A lone tryptophan sat among the loop and helix residues of the binding site on the target, a zinc ribbon domain-containing protein from Corallococcus. The binder was a 123-residue nanobody. All structures and binding effects described here were computed, not measured.

Target sequence: MPPRRTYEEDAELTRYVLRYYQHLATDVERKAYRVSSIPHWDVVPAEGPLAHPLVRKWYGLDDLAVLAALEQGTEALLRRMRDRVLKEHADAVFIHRCPRCERIVETPKARQCLWCGHDWHARQG

Starting nanobody: QVQLVETGGGLVQAGGSLRLSCVASGGTSSINAVGWFRQAPGKERDFVAGIIWSSGNTYYQDSVKGRFTISRDNAKNTVYLQMNSLKPEDTAVYYCKAYRLRFGGGVLVNSVWGRGTLVTVSS

The two are predicted to dock like this:
């Protein structure tokens, strides 16, 4: 079944790296992403539910590097993390692409491209 | 809306001291951290020192450790940069920057800059 989204190389690369290589993220990146993933962020940290010291530590709200990482928004954060992981861990990172259309496939071990339908189950022994 | 005004810049001889002030006004309850940055002619703004508003934790660029001290006075909404043992290479426009958590829209930190104050260190 084809994906319900339009293929966009930059977004697919970011999504793939985040899903399969997040263990290579730095502590700052993990905390910044954790803050960026809070739905309905309505509270000022100094005076709200996020004032508790352990909660602030969990989110890195007292870490200047985390605050700086969030300045350009979530998309920019994830692109920088992606680029850093690809640069620093090039030997450990495998970006699986369809052998026919060269689009990034859903998983590192996929045997079918859901974008173009190409299937390579018979090639693997 | 947060506004930042820096004062305390000036001309000083190498080995001297200056104290910069960054006074915050408007909406200051949303400030999470304040940083000092500096920009020499023809160069980008470089981080100098930072302080977390709630905890008081401080951060320093290696080249200023032991010479510069960042501090805050919450009653006056003011952050200070005490600069000792100044060197000609410290000559720059110094800017304060407030890091503000905000909500909605996927942009969670919105930063505000002051207008800057010139520090000139003569040899």
């Amino acid at each position: 079944m084809p994906p319900r989204r339009t293929y966009e190389e930059d977004a697919e690369l970011t999504r793939y790296v985040l899903r399969y290589y997040q263990h290579l993220a730095t502590d700052v990146e993990r905390k910044a992403y954790r803050v960026s993933s809070i739905p309905h962020w309505d509270v000022v940290p100094a005076e709200g539910p996020l004032a508790h010291p352990l909660v602030r530590k969990w989110y890195g709200l007292d870490d200047l590097a985390v605050l700086a990482a969030l300045e350009q928004g979530t998309e920019a954060l994830l692109r920088r993390m992606r680029d850093r992981v690809l640069k620093e861990h090039a030997d450990a990172v495998f970006i699986h692409r369809c052998p026919r259309c060269e689009r990034i496939v859903e998983t590192p071990k996929a045997r079918q491209c859901l974008w173009c339908g190409h299937d390579w189950h018979a090639r693997q022994g | 809306q947060v506004q930042l005004v820096e004062t305390g810049g000036g001309l000083v001889q190498a080995g001297g001291s200056l104290r910069l002030s960054c006074v915050a006004s408007g909406g200051t309850s949303s400030i999470n951290a304040v940083g000092w940055f500096r920009q020499a002619p023809g160069k980008e703004r470089d981080f100098v020192a930072g302080i977390i508003w709630s905890s008081g934790n401080t951060y320093y660029q290696d080249s200023v450790k032991g010479r510069f001290t960042i501090s805050r006075d919450n009653a006056k909404n003011t952050v200070y940069l005490q600069m000792n043992s100044l060197k000609p290479e410290d000559t720059a426009v110094y800017y304060c920057k407030a890091y503000r958590l905000r909500f909605g829209g996927g942009v969670l930190v919105n930063s505000v800059w002051g207008r800057g104050t010139l520090v000139t260190v003569s040899s």

Numbering is sequential along each chain, not by an antibody scheme. Initially, the binder's CDR2 loop met target D62 and L64, while CDR3 reached target V35, W41 and the helix bearing L67, L70 and E71. Each variant was compared with the parent, the best design up to that point.

## Variant 1

G50S/Y59R/L101F/F103D was predicted to destabilize binding. In the parent, CDR2's Y59 hydrogen-bonded to the target's D62 backbone, while CDR3's L101 and F103 met hydrophobic side chains. Replacing aromatics with charges may have been costly, but the variant could not be placed reliably.

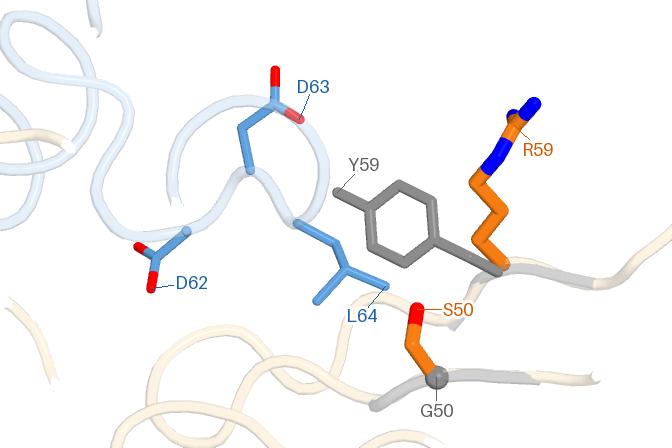
Y59R/G50S is overlaid on the parent's pose near target D62 and L64, with old side chains gray, new ones orange and target residues blue. These views use one predicted model apiece and draw its polar contacts as dashes; the text goes by what most predictions agree on, which may be fewer bonds.

## Variant 2

With G106D/L108R, the nanobody was predicted to bind more strongly than the parent. In CDR3, G106 had only grazed target G73, whereas D106 hydrogen-bonded to target T74, including its backbone. Binder position 108 left target V35, S36 and W41 for G73, and binder L101 and V107 took up V35. The new hydrogen bonds plausibly helped, though neither edit was tested alone. Both were carried forward.

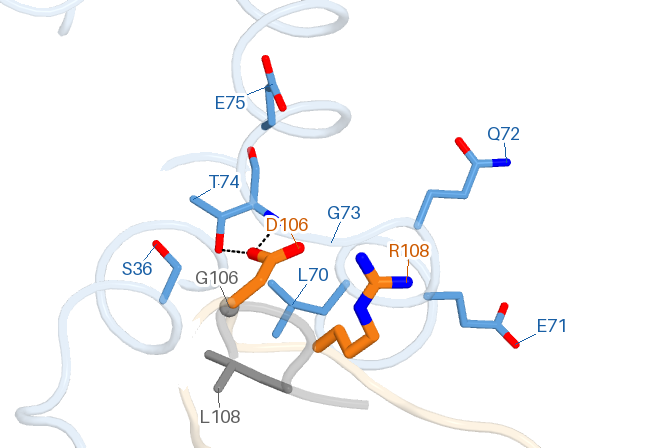
L108R/G106D is shown with target S36, G73 and T74.

## Variant 3

For Y59F/Y99I, predicted affinity declined sharply. Binder Y59 lost the hydroxyl that presumably bonded to the target's D62 backbone, and CDR3's Y99 lost the ring that had rested against target L64 and E71. No dependable complex emerged to separate these effects.

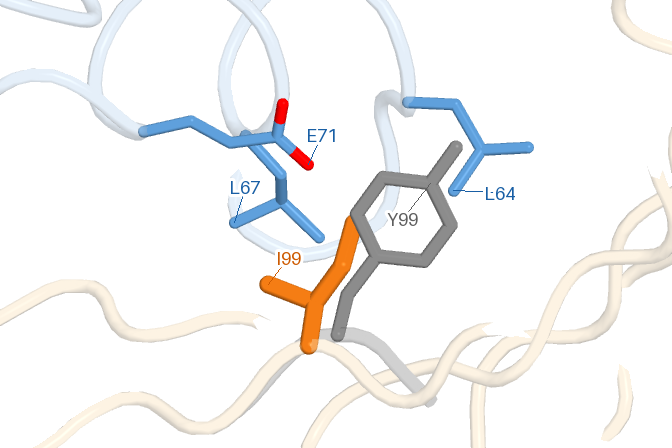
Y99I is shown with target L64, L67 and E71.

## Variant 4

The computed affinity of A33L/I52F trailed the parent's. CDR1's L33 packed against target L64 and L67, which alanine had scarcely reached, and CDR2's F52 exchanged target L64 for L61 and L67. Despite new hydrogen bonds nearby, binder S54 lost target D62 and binder Y99 lost L64, suggesting that the added bulk displaced neighbors.

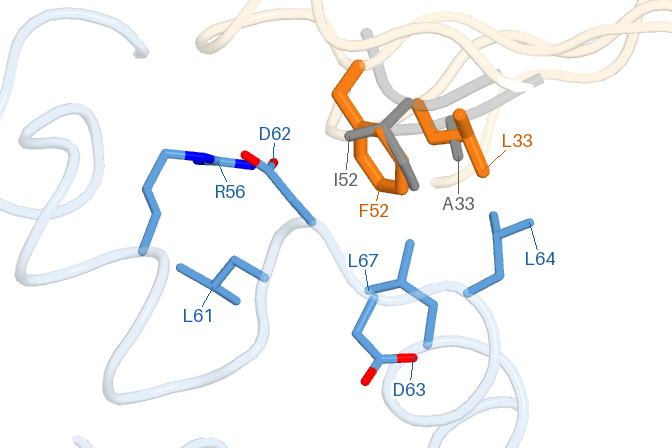
I52F/A33L is shown with target L61, D62, L64 and L67.

## Variant 5

A33M/S54Q was modelled as strongly destabilizing for binding. CDR2's S54 had hydrogen-bonded to target R56 and D62, and binder A33 had lain near target L64 and L67. Longer side chains may not have fitted, although their placement was uncertain.

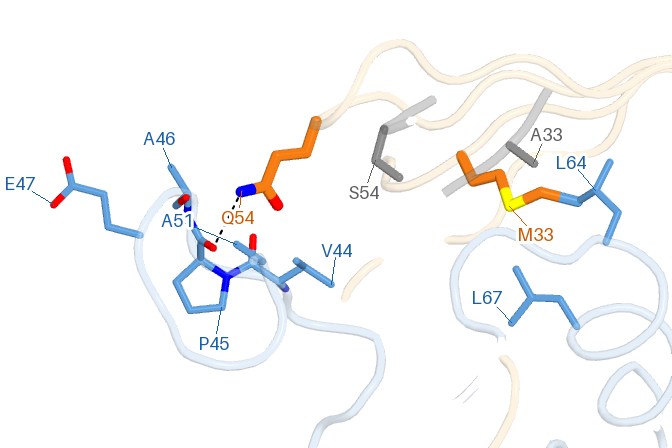
A33M/S54Q is shown with target A46, L64 and L67.

## Variant 6

The F103L/V107P/R108T/S111E nanobody was predicted to bind far more weakly than the parent, with no reliable geometry. Among these CDR3 edits, proline removed the backbone NH of V107, whose main chain had bonded to target T74. Glutamate replaced a serine bonded to target E71, possibly introducing repulsion.

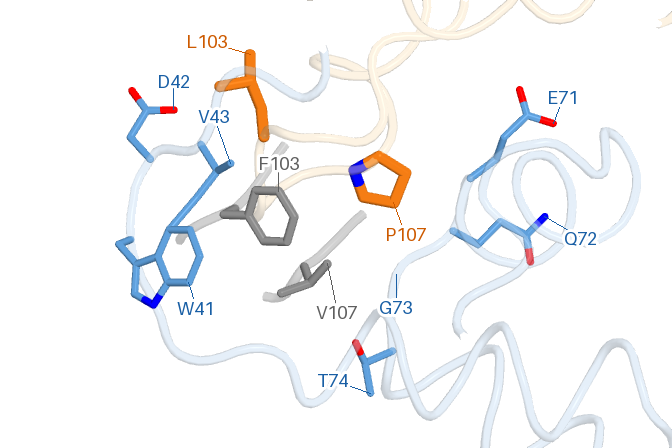
V107P/F103L is overlaid on the parent's pose near target V43 and T74.

## Variant 7

For A33L/F103V/D106L/V109K, modelled affinity fell steeply, and the new contacts were unresolved. Leucine could not reproduce binder D106's side-chain hydrogen bonds to target T74. Lysine brought charge where binder V109 had packed against target L67, L70 and E71.

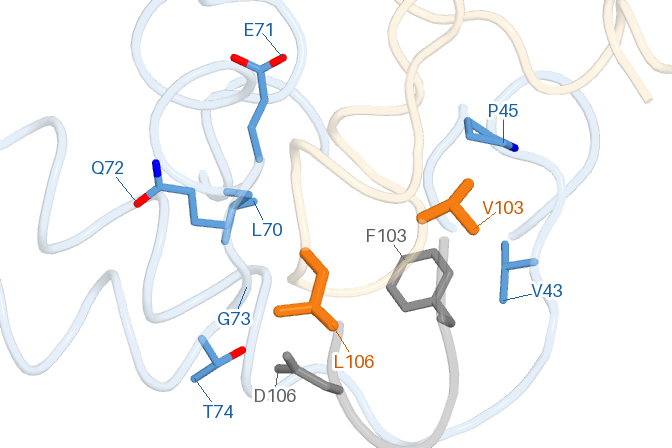
F103V/D106L is overlaid on the parent's pose near target V43 and T74.

## Variant 8

The predicted affinity of S55D/Y59H/F103Y/R108S fell far short of the parent's. Binder D55 put a negative charge beside target D62, probably repelling it, and binder H59 lost tyrosine's bond to that residue's backbone. In CDR3, Y103 exchanged target I38 and V43 for W41, while S108 let go of target G73.

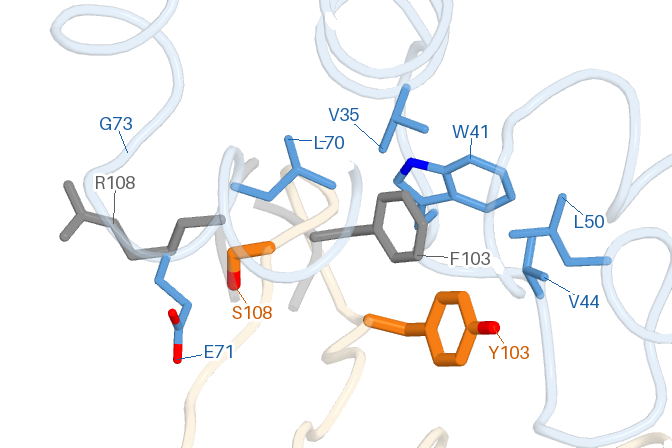
F103Y/R108S is shown with target W41, L50 and G73.

## Variant 9

N32L/I52F/S54G/F103W was predicted to stabilize binding. CDR1's L32 packed against target L67, which asparagine had only brushed. CDR2's F52 added target L61 and D63 while keeping D62 and L64, and CDR3's W103 moved to target H40 and W41. Binder G54 gave up serine's hydrogen bonds, but binder S55 and N57 now bonded to target D62.

I52F had also appeared in the unfavorable variant 4, so its value may depend on neighboring residues. All four edits entered the parent.

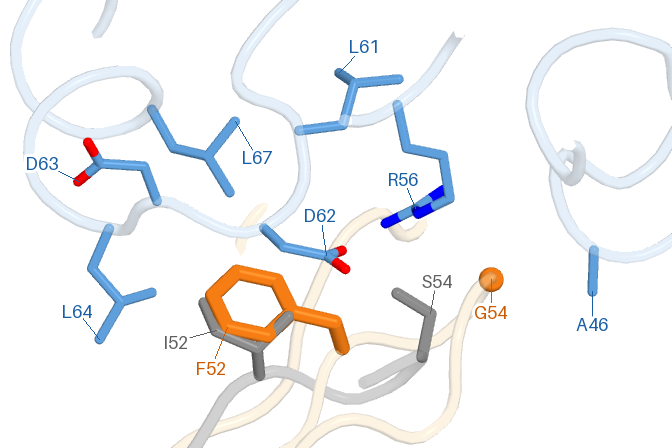
I52F/S54G is shown with target R56, L61, D62 and L64.

## Variant 10

With A33V/Y99K, the nanobody was computed to bind more strongly than the parent. CDR3's K99 traded tyrosine's packing against target L64 and L67 for a salt bridge with E71. Binder V33, like alanine, hardly reached those leucines. The charge pair was the likelier cause, though it was not isolated. Both edits were kept.

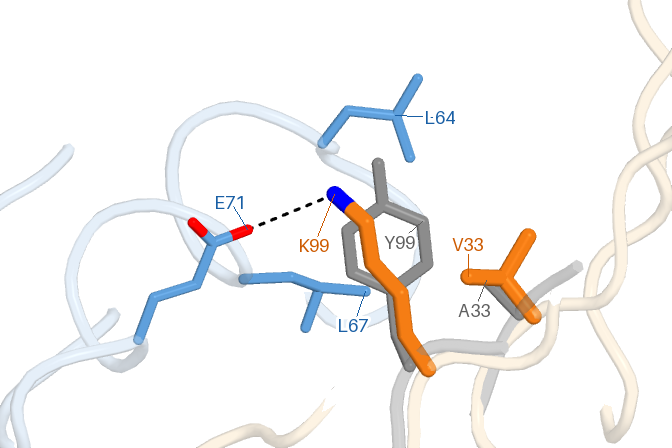
Y99K/A33V is shown with target L64, L67 and E71.

## Variant 11

For G54L/R108P, expected affinity dropped markedly, and no trustworthy arrangement was found. Leucine may have crowded CDR2 near target A46 and R56. Proline may have distorted CDR3 where arginine had lain against target G73.

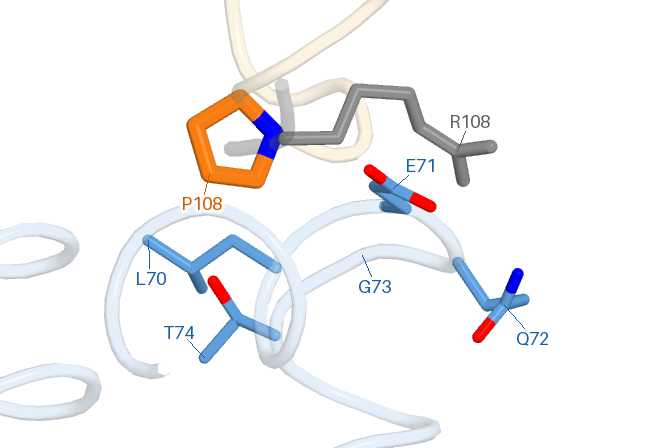
R108P is overlaid on the parent's pose near target L70, G73 and T74.

## Variant 12

The modelled affinity of L32A/K99L/V107P/N110G lagged far behind the parent's. The edits shortened the side chain meeting target L67, removed the charge paired with target E71, and put proline where the binder's backbone had bonded to target T74. Without a credible complex, the loss could not be apportioned.

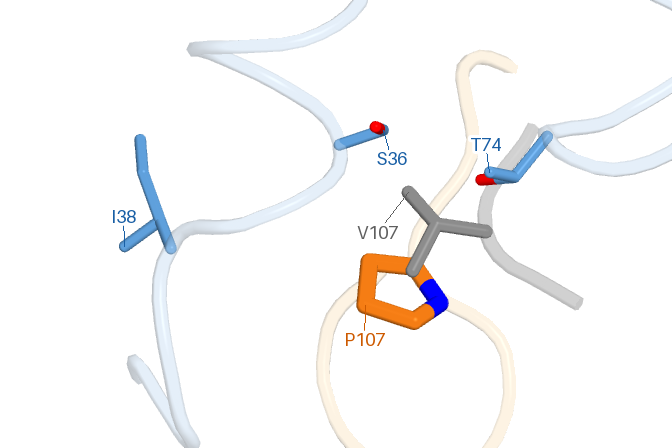
V107P is shown with target S36, I38 and T74.

## Variant 13

S55M/D106S was predicted to destabilize binding severely. Binder M55 touched target P53 instead of R56 and D62, and binder N57 also lost its bond to D62. Binder S106 still touched target T74 but lacked aspartate's bonds to the T74 and E75 backbone. Contacts gained elsewhere apparently could not replace these polar anchors.

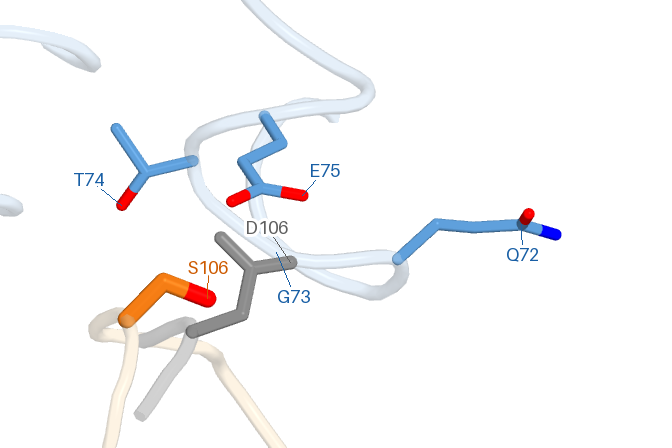
D106S is shown with target G73, T74 and E75.

## Variant 14

The F52R/V107Y nanobody was expected to bind much more weakly than the parent. Arginine brought charge where binder F52 had met target L61 and L64, and tyrosine added bulk where binder V107 had met target S36. Either could have interfered, but the binding mode remained uncertain.

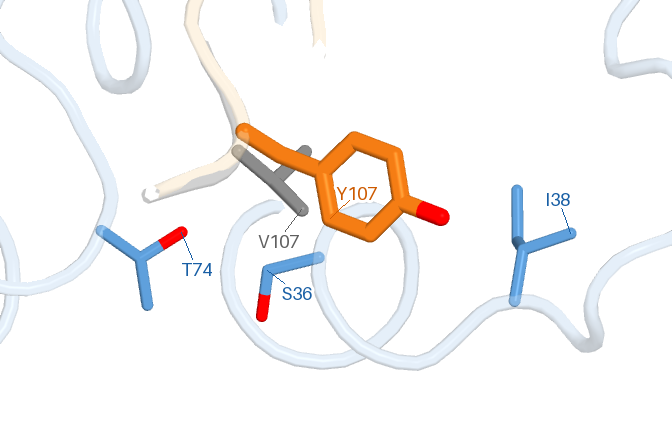
V107Y is overlaid on the parent's pose near target S36, I38 and T74.

## Variant 15

For S29K/L101Y/R108V/V109K, computed affinity declined greatly, with no dependable structure. Binder S29 and L101 had made only glancing contacts, and R108 had rested on target G73. As in variant 7, lysine at binder position 109 may have suited target L67 and L70 poorly.

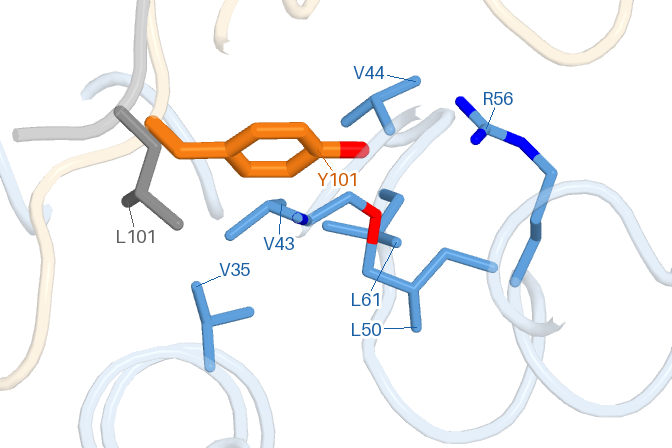
L101Y is overlaid on the parent's pose near target V35 and L61.

## Variant 16

The predicted affinity of F52E/S55K lay far below the parent's, and the nanobody shifted position. Binder E52 lost the ring's packing against target L61 and L64. Binder K55 touched target D62 without forming a salt bridge, and the hydrogen bonds from binder positions 55 and 57 disappeared.

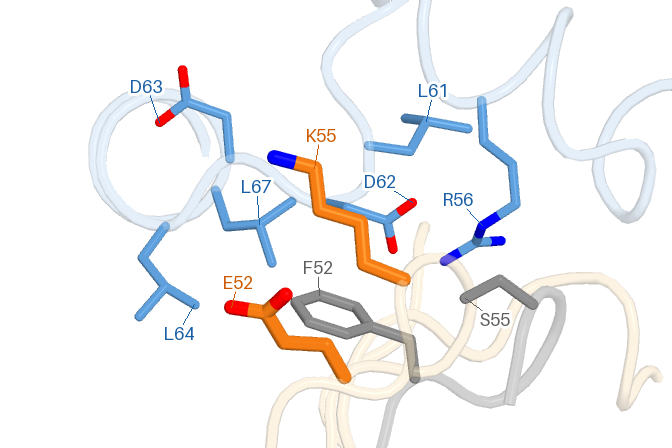
F52E/S55K is shown with target R56, L61, D62 and L64.

## Variant 17

L32Y/V33I/F52W/L101D was computed to be highly destabilizing for binding. Three binder side chains grew around target L61, L64 and L67, and an acid replaced the leucine near target V35. Overpacking was plausible, but the model was too uncertain to show it.

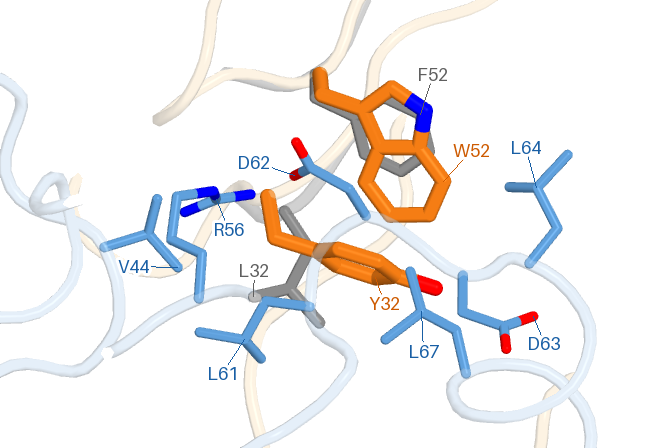
F52W/L32Y is overlaid on the parent's pose near target L61, L64 and L67.

## Variant 18

With F52Y/G54S, the nanobody was predicted to bind more weakly than the parent. Binder Y52 gained a hydrogen bond to the target's D62 backbone but lost L61. Binder S54 bonded to target R56, which glycine had only skimmed. The new bonds may not have repaid the lost packing and the cost of stripping water from the hydroxyls.

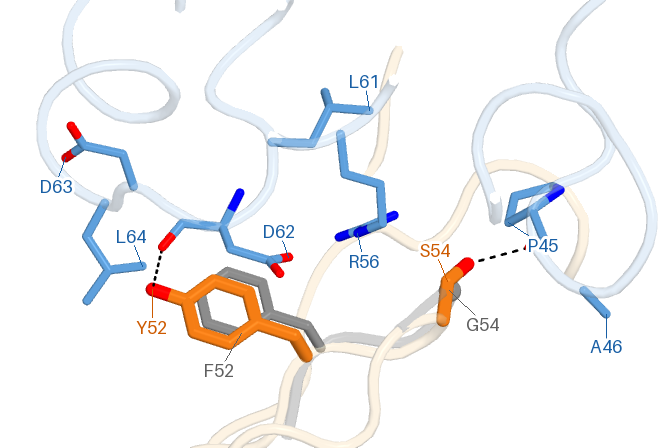
F52Y/G54S is shown with target R56, L61 and D62.

## Final design and site preferences

Variant 10 was the best design, with far better predicted binding than the start. It carried N32L/A33V/I52F/S54G/Y99K/F103W/G106D/L108R.

Final sequence: QVQLVETGGGLVQAGGSLRLSCVASGGTSSILVVGWFRQAPGKERDFVAGIFWGSGNTYYQDSVKGRFTISRDNAKNTVYLQMNSLKPEDTAVYYCKAKRLRWGGDVRVNSVWGRGTLVTVSS

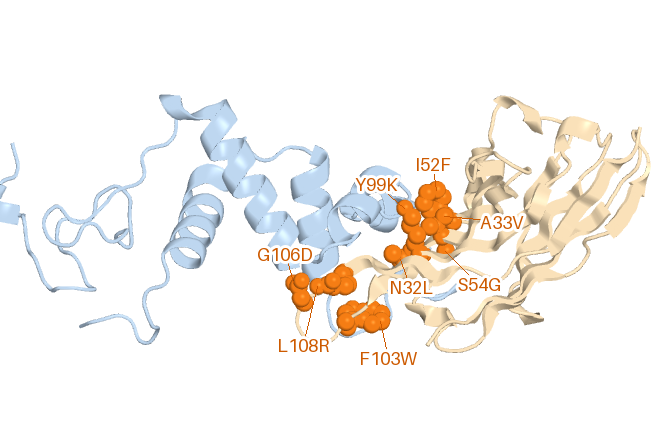
The final complex is shown with the target pale blue, the binder pale orange and side chains that differ from the start as orange spheres.

The predictions favored hydrophobic side chains against the target's L61, L64, L67 and L70, supplied by binder L32, F52, Y59 and V109. Around them, they favored neutral hydrogen-bond donors at binder 55 and 57 for target D62, lysine at 99 for target E71, and aspartate at 106 for the target's T74 and E75 backbone. Binder V107 and V109 added main-chain bonds to target T74 and L70.

Because edits always came in groups, these individual preferences remain inferences. The predictions disfavored designs with charge at binder 52 or 109, acids facing target D62 or E71, long side chains at binder 54, or proline at binder 107 or 108.